# Shaping a minibinder for a CENP-V/GFA domain protein

The target is a bacterial CENP-V/GFA domain-containing protein, possibly a single domain of it. Its site spans strands, loops and a little helix, mixing aromatic and charged side chains.

Target sequence: MSAATDRFTGGCGCGAVRYTASGAPRWAAACHCRDCRRATGAPYSAYAGFERAQVAWSGEAPRRFASSPGVERLFCGRCGTPLAYEGAHWPDEVHLLATTLDDPGALPPRGHVYVGEKLPWLRLADGLPRYRTTAGEGGPLTDEE

Starting binder, 86 residues: GRPFTLEDAERILDEWYEEGKMSFRELFRRILRRMEEQGASAELIREVEEYFERLLSFPFPPAGSPRAMYEEIKRVLRRKLERAES

Backbone model:
């Protein structure tokens, strides 16, 4: 985790939509769920979860797509870059796509979630804990799962 | 009242999923309240409460897939209710 005075900046590929996140994220994780794969076109998505008050948008406002009940996905209306996820299920959070940070190496994922939906041709070798969904009655999956 | 059943839990879970207006905390509170109102055993209520607490305290909160969490919670609750009935 970064220091308490951390500040993270990022935005879309064309520069029209920008954000600043002040302070450390609550968490950082790679999501393998089908919905996130379709929203980004990537085999998984790296998110950093911030409190809403930590994130300020500038430039053009991101566009919003209601991808399922209670879920909005934020993206640049000019270039299409996916930027964030917001869900009624976690109403106090904004989940930024960490790969859209100006320094995308700054907030590496600390674990993999929804691995039960991971693509079979993707091989993970980073040693991070892997979870079928998020929490469960057991711990993270073993390497053989 | 009548015994708490999987259908009672699933009705609340369906509402949460289909409407998309409830937080996980509100969902879990409603399920536990219904279990208490319908006389579920203290042991069953405690087991379900502990499961919900693990979900809420998980270091990577369930962000990306309400669909996958709906399926997982339903599966776990089914297992706990079936064990309690045997």
């Amino acid at each position: 985790m970064s220091a308490a005075t951390d500040r993270f900046t990022g935005g879309c590929g064309c520069g029209a939509v920008r954000y600043t996140a002040s302070g450390a994220p609550r968490w950082a994780a790679a999501c393998h769920c089908r919905d996130c794969r379709r929203a980004t076109g990537a085999p998984y998505s790296a998110y950093a979860g911030f409190e809403r008050a930590q994130v300020a948008w500038s430039g053009e406002a991101p566009r919003r797509f209601a991808s399922s009940p209670g879920v909005e996905r934020l993206f640049c209306g000019r270039c299409g870059t996916p930027l964030a996820y917001e869900g009624a299920h976690w109403p106090d959070e904004v989940h930024l796509l960490a790969t859209t940070l100006d320094d995308p190496g700054a907030l590496p994922p600390r674990g993999h979630v929804y691995v039960g939906e991971k693509l079979p041709w993707l091989r993970l070798a980073d040693g991070l804990p892997r979870y079928r969904t998020t929490a469960g009655e057991g711990g993270p999956l073993t390497d053989e799962e | 009242g009548r015994p708490f059943t999987l259908e009672d839990a699933e009705r609340i879970l369906d509402e949460w999923y289909e409407e998309g207006k409830m937080s996980f905390r509100e969902l879990f509170r409603r399920i536990l309240r219904r279990m208490e109102e319908q006389g579920a055993s203290a042991e069953l209520i405690r087991e379900v409460e502990e499961y919900f607490e693990r979900l809420l305290s998980f270091p990577f909160p369930p962000a990306g897939s309400p669909r996958a969490m709906y399926e997982e919670i339903k599966r776990v609750l089914r297992r706990k209710l079936e064990r309690a009935e045997s």

The binder's first two helices meet target His89 and Trp90, its loop after helix 3 reaches target Trp27 and Val113, and helix 4 faces target Asp35, Tyr114, Glu117 and Glu137. All structures and binding effects here are computed, not measured. Each mutant is made from and compared with the template, the best binder so far.

## 1. What do F60R and P62F do?

The predicted effect is neutral, so the starting design remains the template. Binder Arg60 trades packing on target Ala29, Arg110, Gly111 and Tyr131 for contact with target Trp90 and a salt bridge to Glu93, perhaps an even exchange. Binder Phe62 keeps proline's packing partners but loses its backbone hydrogen bond.

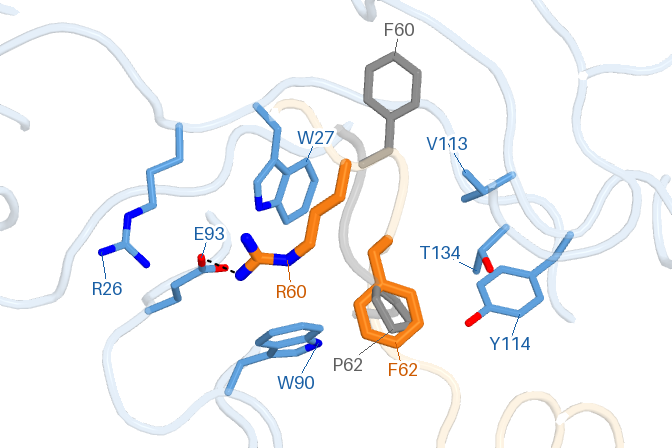
F60R and P62F near target Trp90 and Glu93, with old side chains gray, new ones orange and target residues blue. In every panel, a dashed line is a polar contact in that particular model; the text goes by what most predictions agree on, which may be fewer bonds.

## 2. How do F60M and S65N fare?

Predicted binding holds steady, and neither change is kept. Binder Met60, flexible and hydrophobic, covers the same patch as phenylalanine. Binder Asn65 adds a hydrogen bond to target Glu117 without evident benefit.

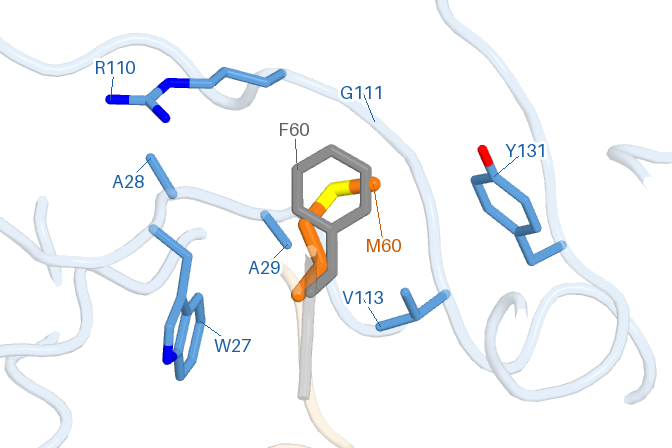
F60M beside target Ala29, Arg110, Gly111 and Tyr131.

## 3. What comes of M22I, F24Y, L56F and G64Q?

This mutant is expected to bind much like the template, which stays. Binder positions 22 and 24 still hydrogen-bond to target His89 through their backbones, which may explain their tolerance. In the binder's loop, Gln64 gains hydrogen bonds to target Tyr47 and His95, while binder residue 56 loses target Trp90.

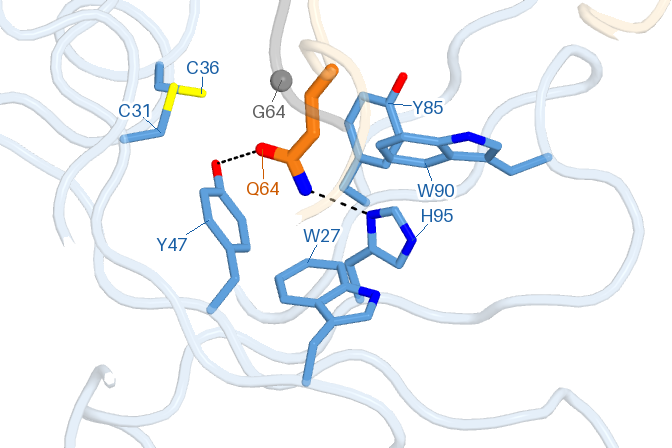
G64Q among target Tyr47, Tyr85, Trp90 and His95.

## 4. What about F58L and K80N?

They are predicted to impair binding and are dropped. Binder Leu58 loses the ring's packing on target Val113, Tyr131, Thr134 and Ala135, and uncharged binder Asn80 cannot keep the salt bridge to target Glu137. Either loss could contribute.

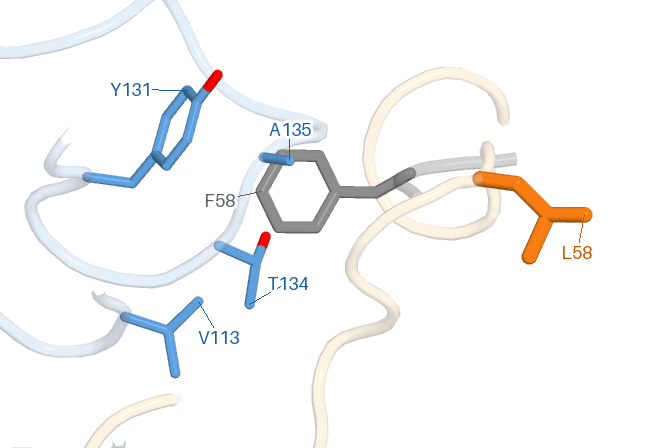
F58L with target Val113, Tyr131, Thr134 and Ala135.

## 5. What follows from Y51I, F58D, R67E and E72K?

The predicted effect is strongly negative, with no reliable placement on the target, so the template stands. Plausibly, binder Asp58 puts charge on a largely nonpolar patch, while binder Glu67 repels target Asp35 and Glu117, the arginine's former partners.

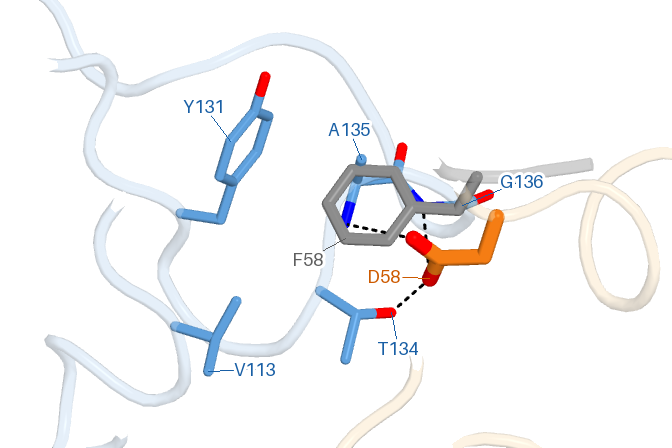
F58D near target Val113, Tyr131 and Ala135.

## 6. How do G20E, P61R, R67H and M69V affect binding?

The mutant is expected to be a weaker binder and is set aside. Binder His67 loses the salt bridges to target Asp35 and Glu117, and the shorter binder Val69 hardly reaches target Tyr114. A new bridge from binder Arg61 to target Glu93 apparently cannot compensate, perhaps because positive target Arg26 lies close.

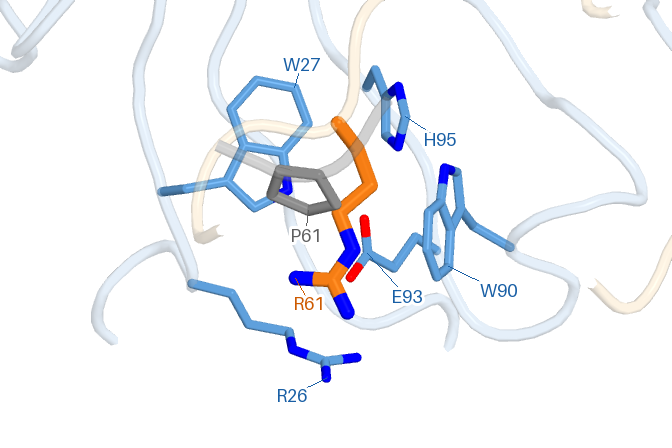
P61R beside target Arg26, Trp27, Trp90 and Glu93.

## 7. What happens with F24R, L55R, F58D and E72K?

These are predicted to impair binding severely and are discarded. No dependable complex emerges, but hydrophobic binder residues that lay against target Trp90, Ala135 and their neighbors have become charged. F58D and E72K also occur in mutant 5, making both suspects without separating them.

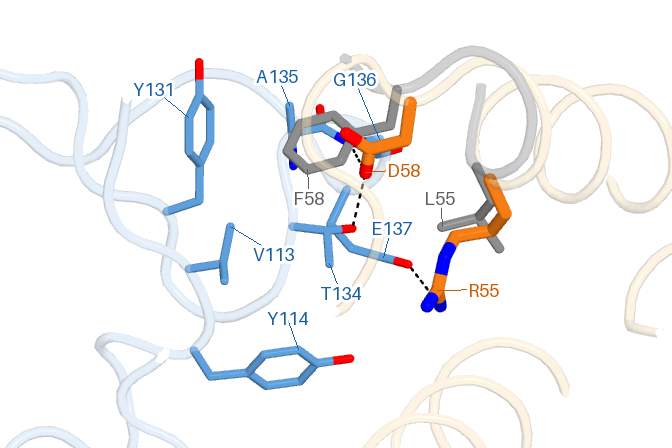
F58D and L55R near target Val113, Tyr131 and Ala135.

## 8. Where do E19R and P66I lead?

The predicted effect is negative, leaving the template in place. On binder helix 4, branched Ile66 touches target Trp90 instead of Val71, and binder Pro62 loses its backbone hydrogen bond to that tryptophan. The extra bulk may disturb the loop. Binder residue 19 stays peripheral.

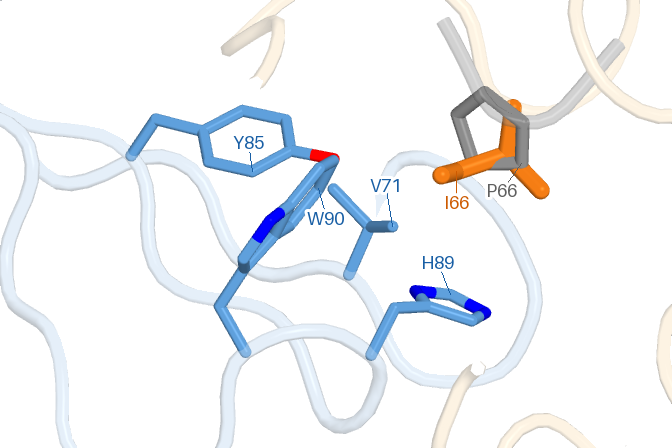
P66I among target Val71, Tyr85, His89 and Trp90.

## 9. What do M22Y, R54Y, G64W and E72S bring?

A much weaker binder is expected, and it is not kept. Its position on the target is uncertain, so any cause is a guess: tryptophan may crowd the space around binder Gly64, although glutamine fits there.

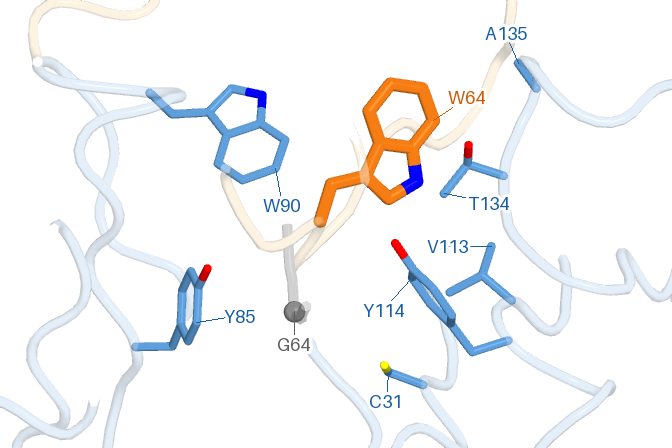
G64W with target Cys31, Tyr85, Trp90 and Tyr114.

## 10. How does the binder respond to F58W and E72L?

Little difference in binding is predicted, and the template stays. Binder Trp58 retains only target Ala135 from phenylalanine's patch. Binder Leu72 still touches target Thr133 and removes a negative charge near target Glu137, which now pairs with binder Arg75, possibly offsetting the lost packing.

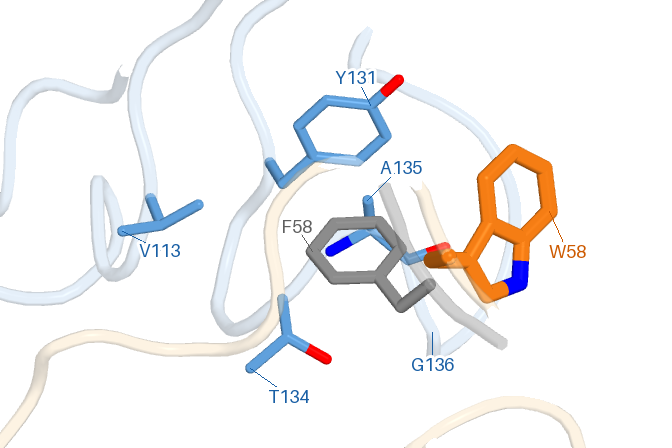
F58W beside target Val113, Tyr131 and Ala135.

## 11. What results from W16Y, A63L, S65I and R67N?

Together they are predicted to impair binding, so none is retained. Binder residue 16 loses its hydrogen bond and packing with target His89, and binder residue 63 its backbone bond to target Tyr85. Binder Ile65 finds new packing, but binder Asn67 replaces its salt bridges with a hydrogen bond to target Asp35, probably a poorer match for this acidic patch.

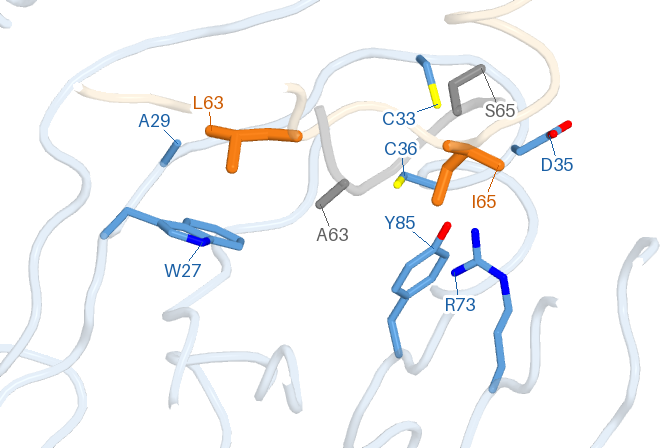
S65I and A63L near target Cys33, Cys36 and Tyr85.

## 12. What is the effect of F58A and F60T?

It is predicted to be about neutral, and the template is unchanged. Binder Ala58 touches only target Ala135, and binder Thr60 only target Val113. The contacts do not explain why so much packing is dispensable, but the result suggests that losing the ring at position 58 does not alone account for mutant 4.

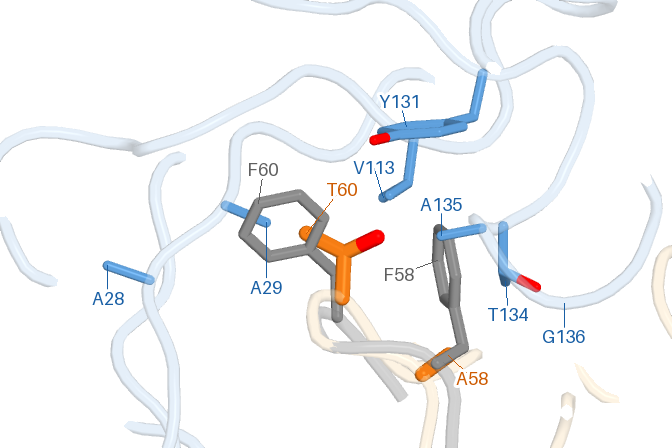
F60T and F58A with target Ala29, Val113 and Ala135.

## 13. How do W16N, S23N, P59F and G64M turn out?

Their predicted effect is sharply negative, and they are left behind. With no trustworthy arrangement to inspect, possible causes include removing binder Trp16 from target His89 and adding hydrophobic bulk at binder Gly64.

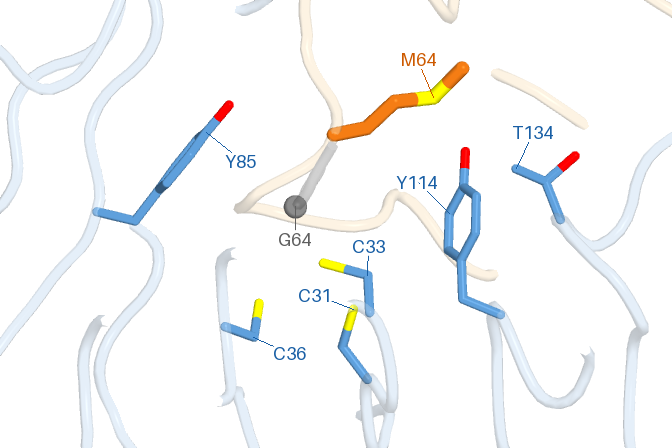
G64M among target Cys31, Cys33, Cys36 and Tyr85.

## 14. What about P3R, F24M, F28K and P66A?

They are predicted to improve binding, and this mutant becomes the template. Binder Met24 stops packing on target His89 but keeps its backbone bond there and its contact with target Trp90. Small binder Ala66 only grazes proline's former partners, target Val71 and His89, perhaps letting the loop resettle. Binder positions 3 and 28 make no lasting target contact, and no single change can be credited.

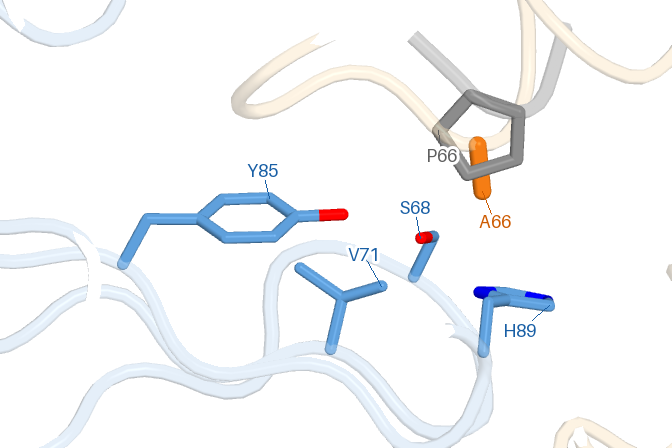
P66A near target Ser68, Val71, Tyr85 and His89.

## 15. What do Y51F and Y70L do?

The mutant is expected to be a far weaker binder, so mutant 14 remains the template. The contacts explain little: binder residue 51 still rests on target Gly136, and binder residue 70 has no stable target contact either way. The tyrosines may support the binder's own fold.

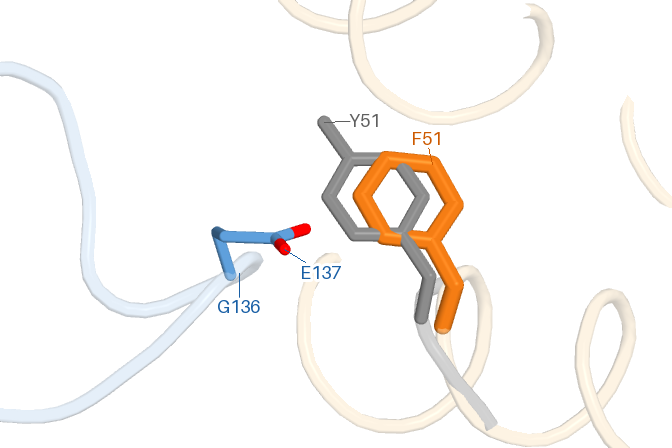
Y51F beside target Gly136 and Glu137.

## 16. How do R2N and P62G fare?

The predicted effect is positive, and both join the template. Binder residue 62 gives up packing on target Tyr114 and Thr134 for a backbone hydrogen bond to target His95. Binder Ala66 gains a backbone bond to target Tyr85, and binder Glu71 a salt bridge to target Arg34. Glycine's flexibility may permit this fit, though R2N, outside the interface, could also contribute.

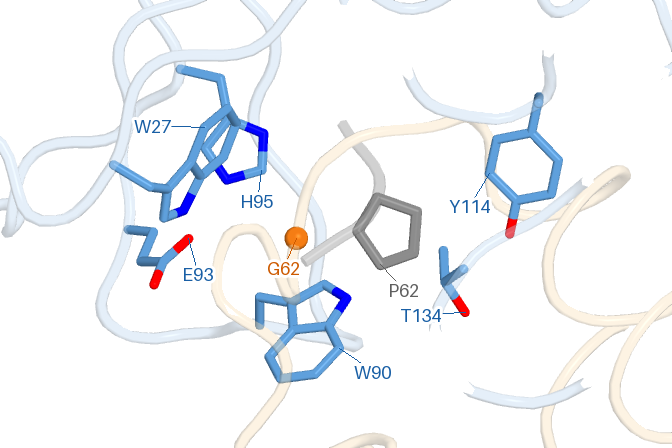
P62G among target Trp90, His95, Tyr114 and Thr134.

## 17. What comes of A63T and M69I?

The pair is predicted to impair binding and is not adopted. Binder Thr63 moves from target Trp27 to Tyr47, Tyr85 and His95, and binder Ile69 makes a backbone bond to target Tyr114. However, binder Ala66 and Glu71 lose their links to target Tyr85 and Arg34, which may outweigh those gains.

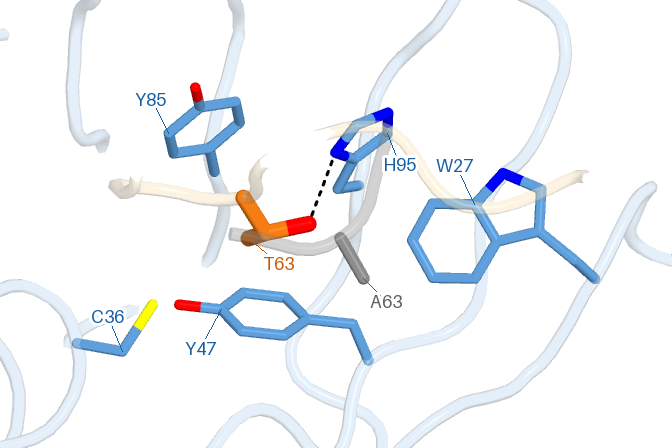
A63T near target Trp27, Tyr47, Tyr85 and His95, with the old binder laid onto the new pose.

## What does this target want from a binder?

The best design is mutant 16, carrying R2N, P3R, F24M, F28K, P62G and P66A. It is expected to be a much stronger binder than the start, and its modelled interface is confident.

Final sequence: GNRFTLEDAERILDEWYEEGKMSMRELKRRILRRMEEQGASAELIREVEEYFERLLSFPFPGAGSARAMYEEIKRVLRRKLERAES

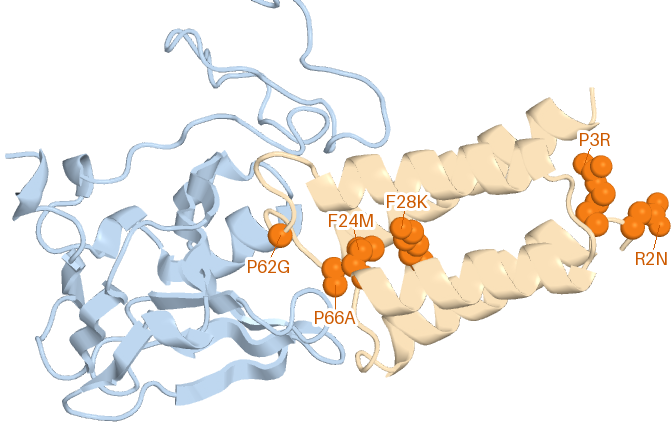
The final complex, with the target pale blue, the binder pale orange and side chains that differ from the start as orange spheres.

The predictions favor binder Trp16 against target His89, backbone bonds from binder positions 22 and 24 to that histidine, and a hydrophobic side chain at binder position 24 against target Trp90. On binder helix 4 they favor complementary charges: Arg67 for target Asp35 and Glu117, Glu71 for target Arg34, and Arg75 and Arg79 for target Glu137. In and just after the binder's loop, small Gly62 and Ala66 appear to let the backbone reach target His95 and Tyr85. Binder Phe58 and Phe60 pack broadly but tolerate some replacements.

In the binder, the predictions argue against replacing Trp16 or Arg67, combining Asp58 with Lys72, placing bulky hydrophobic residues at 64 or 66, and changing Tyr51 and Tyr70 together. Each lesson is an inference, since every mutant carries more than one change.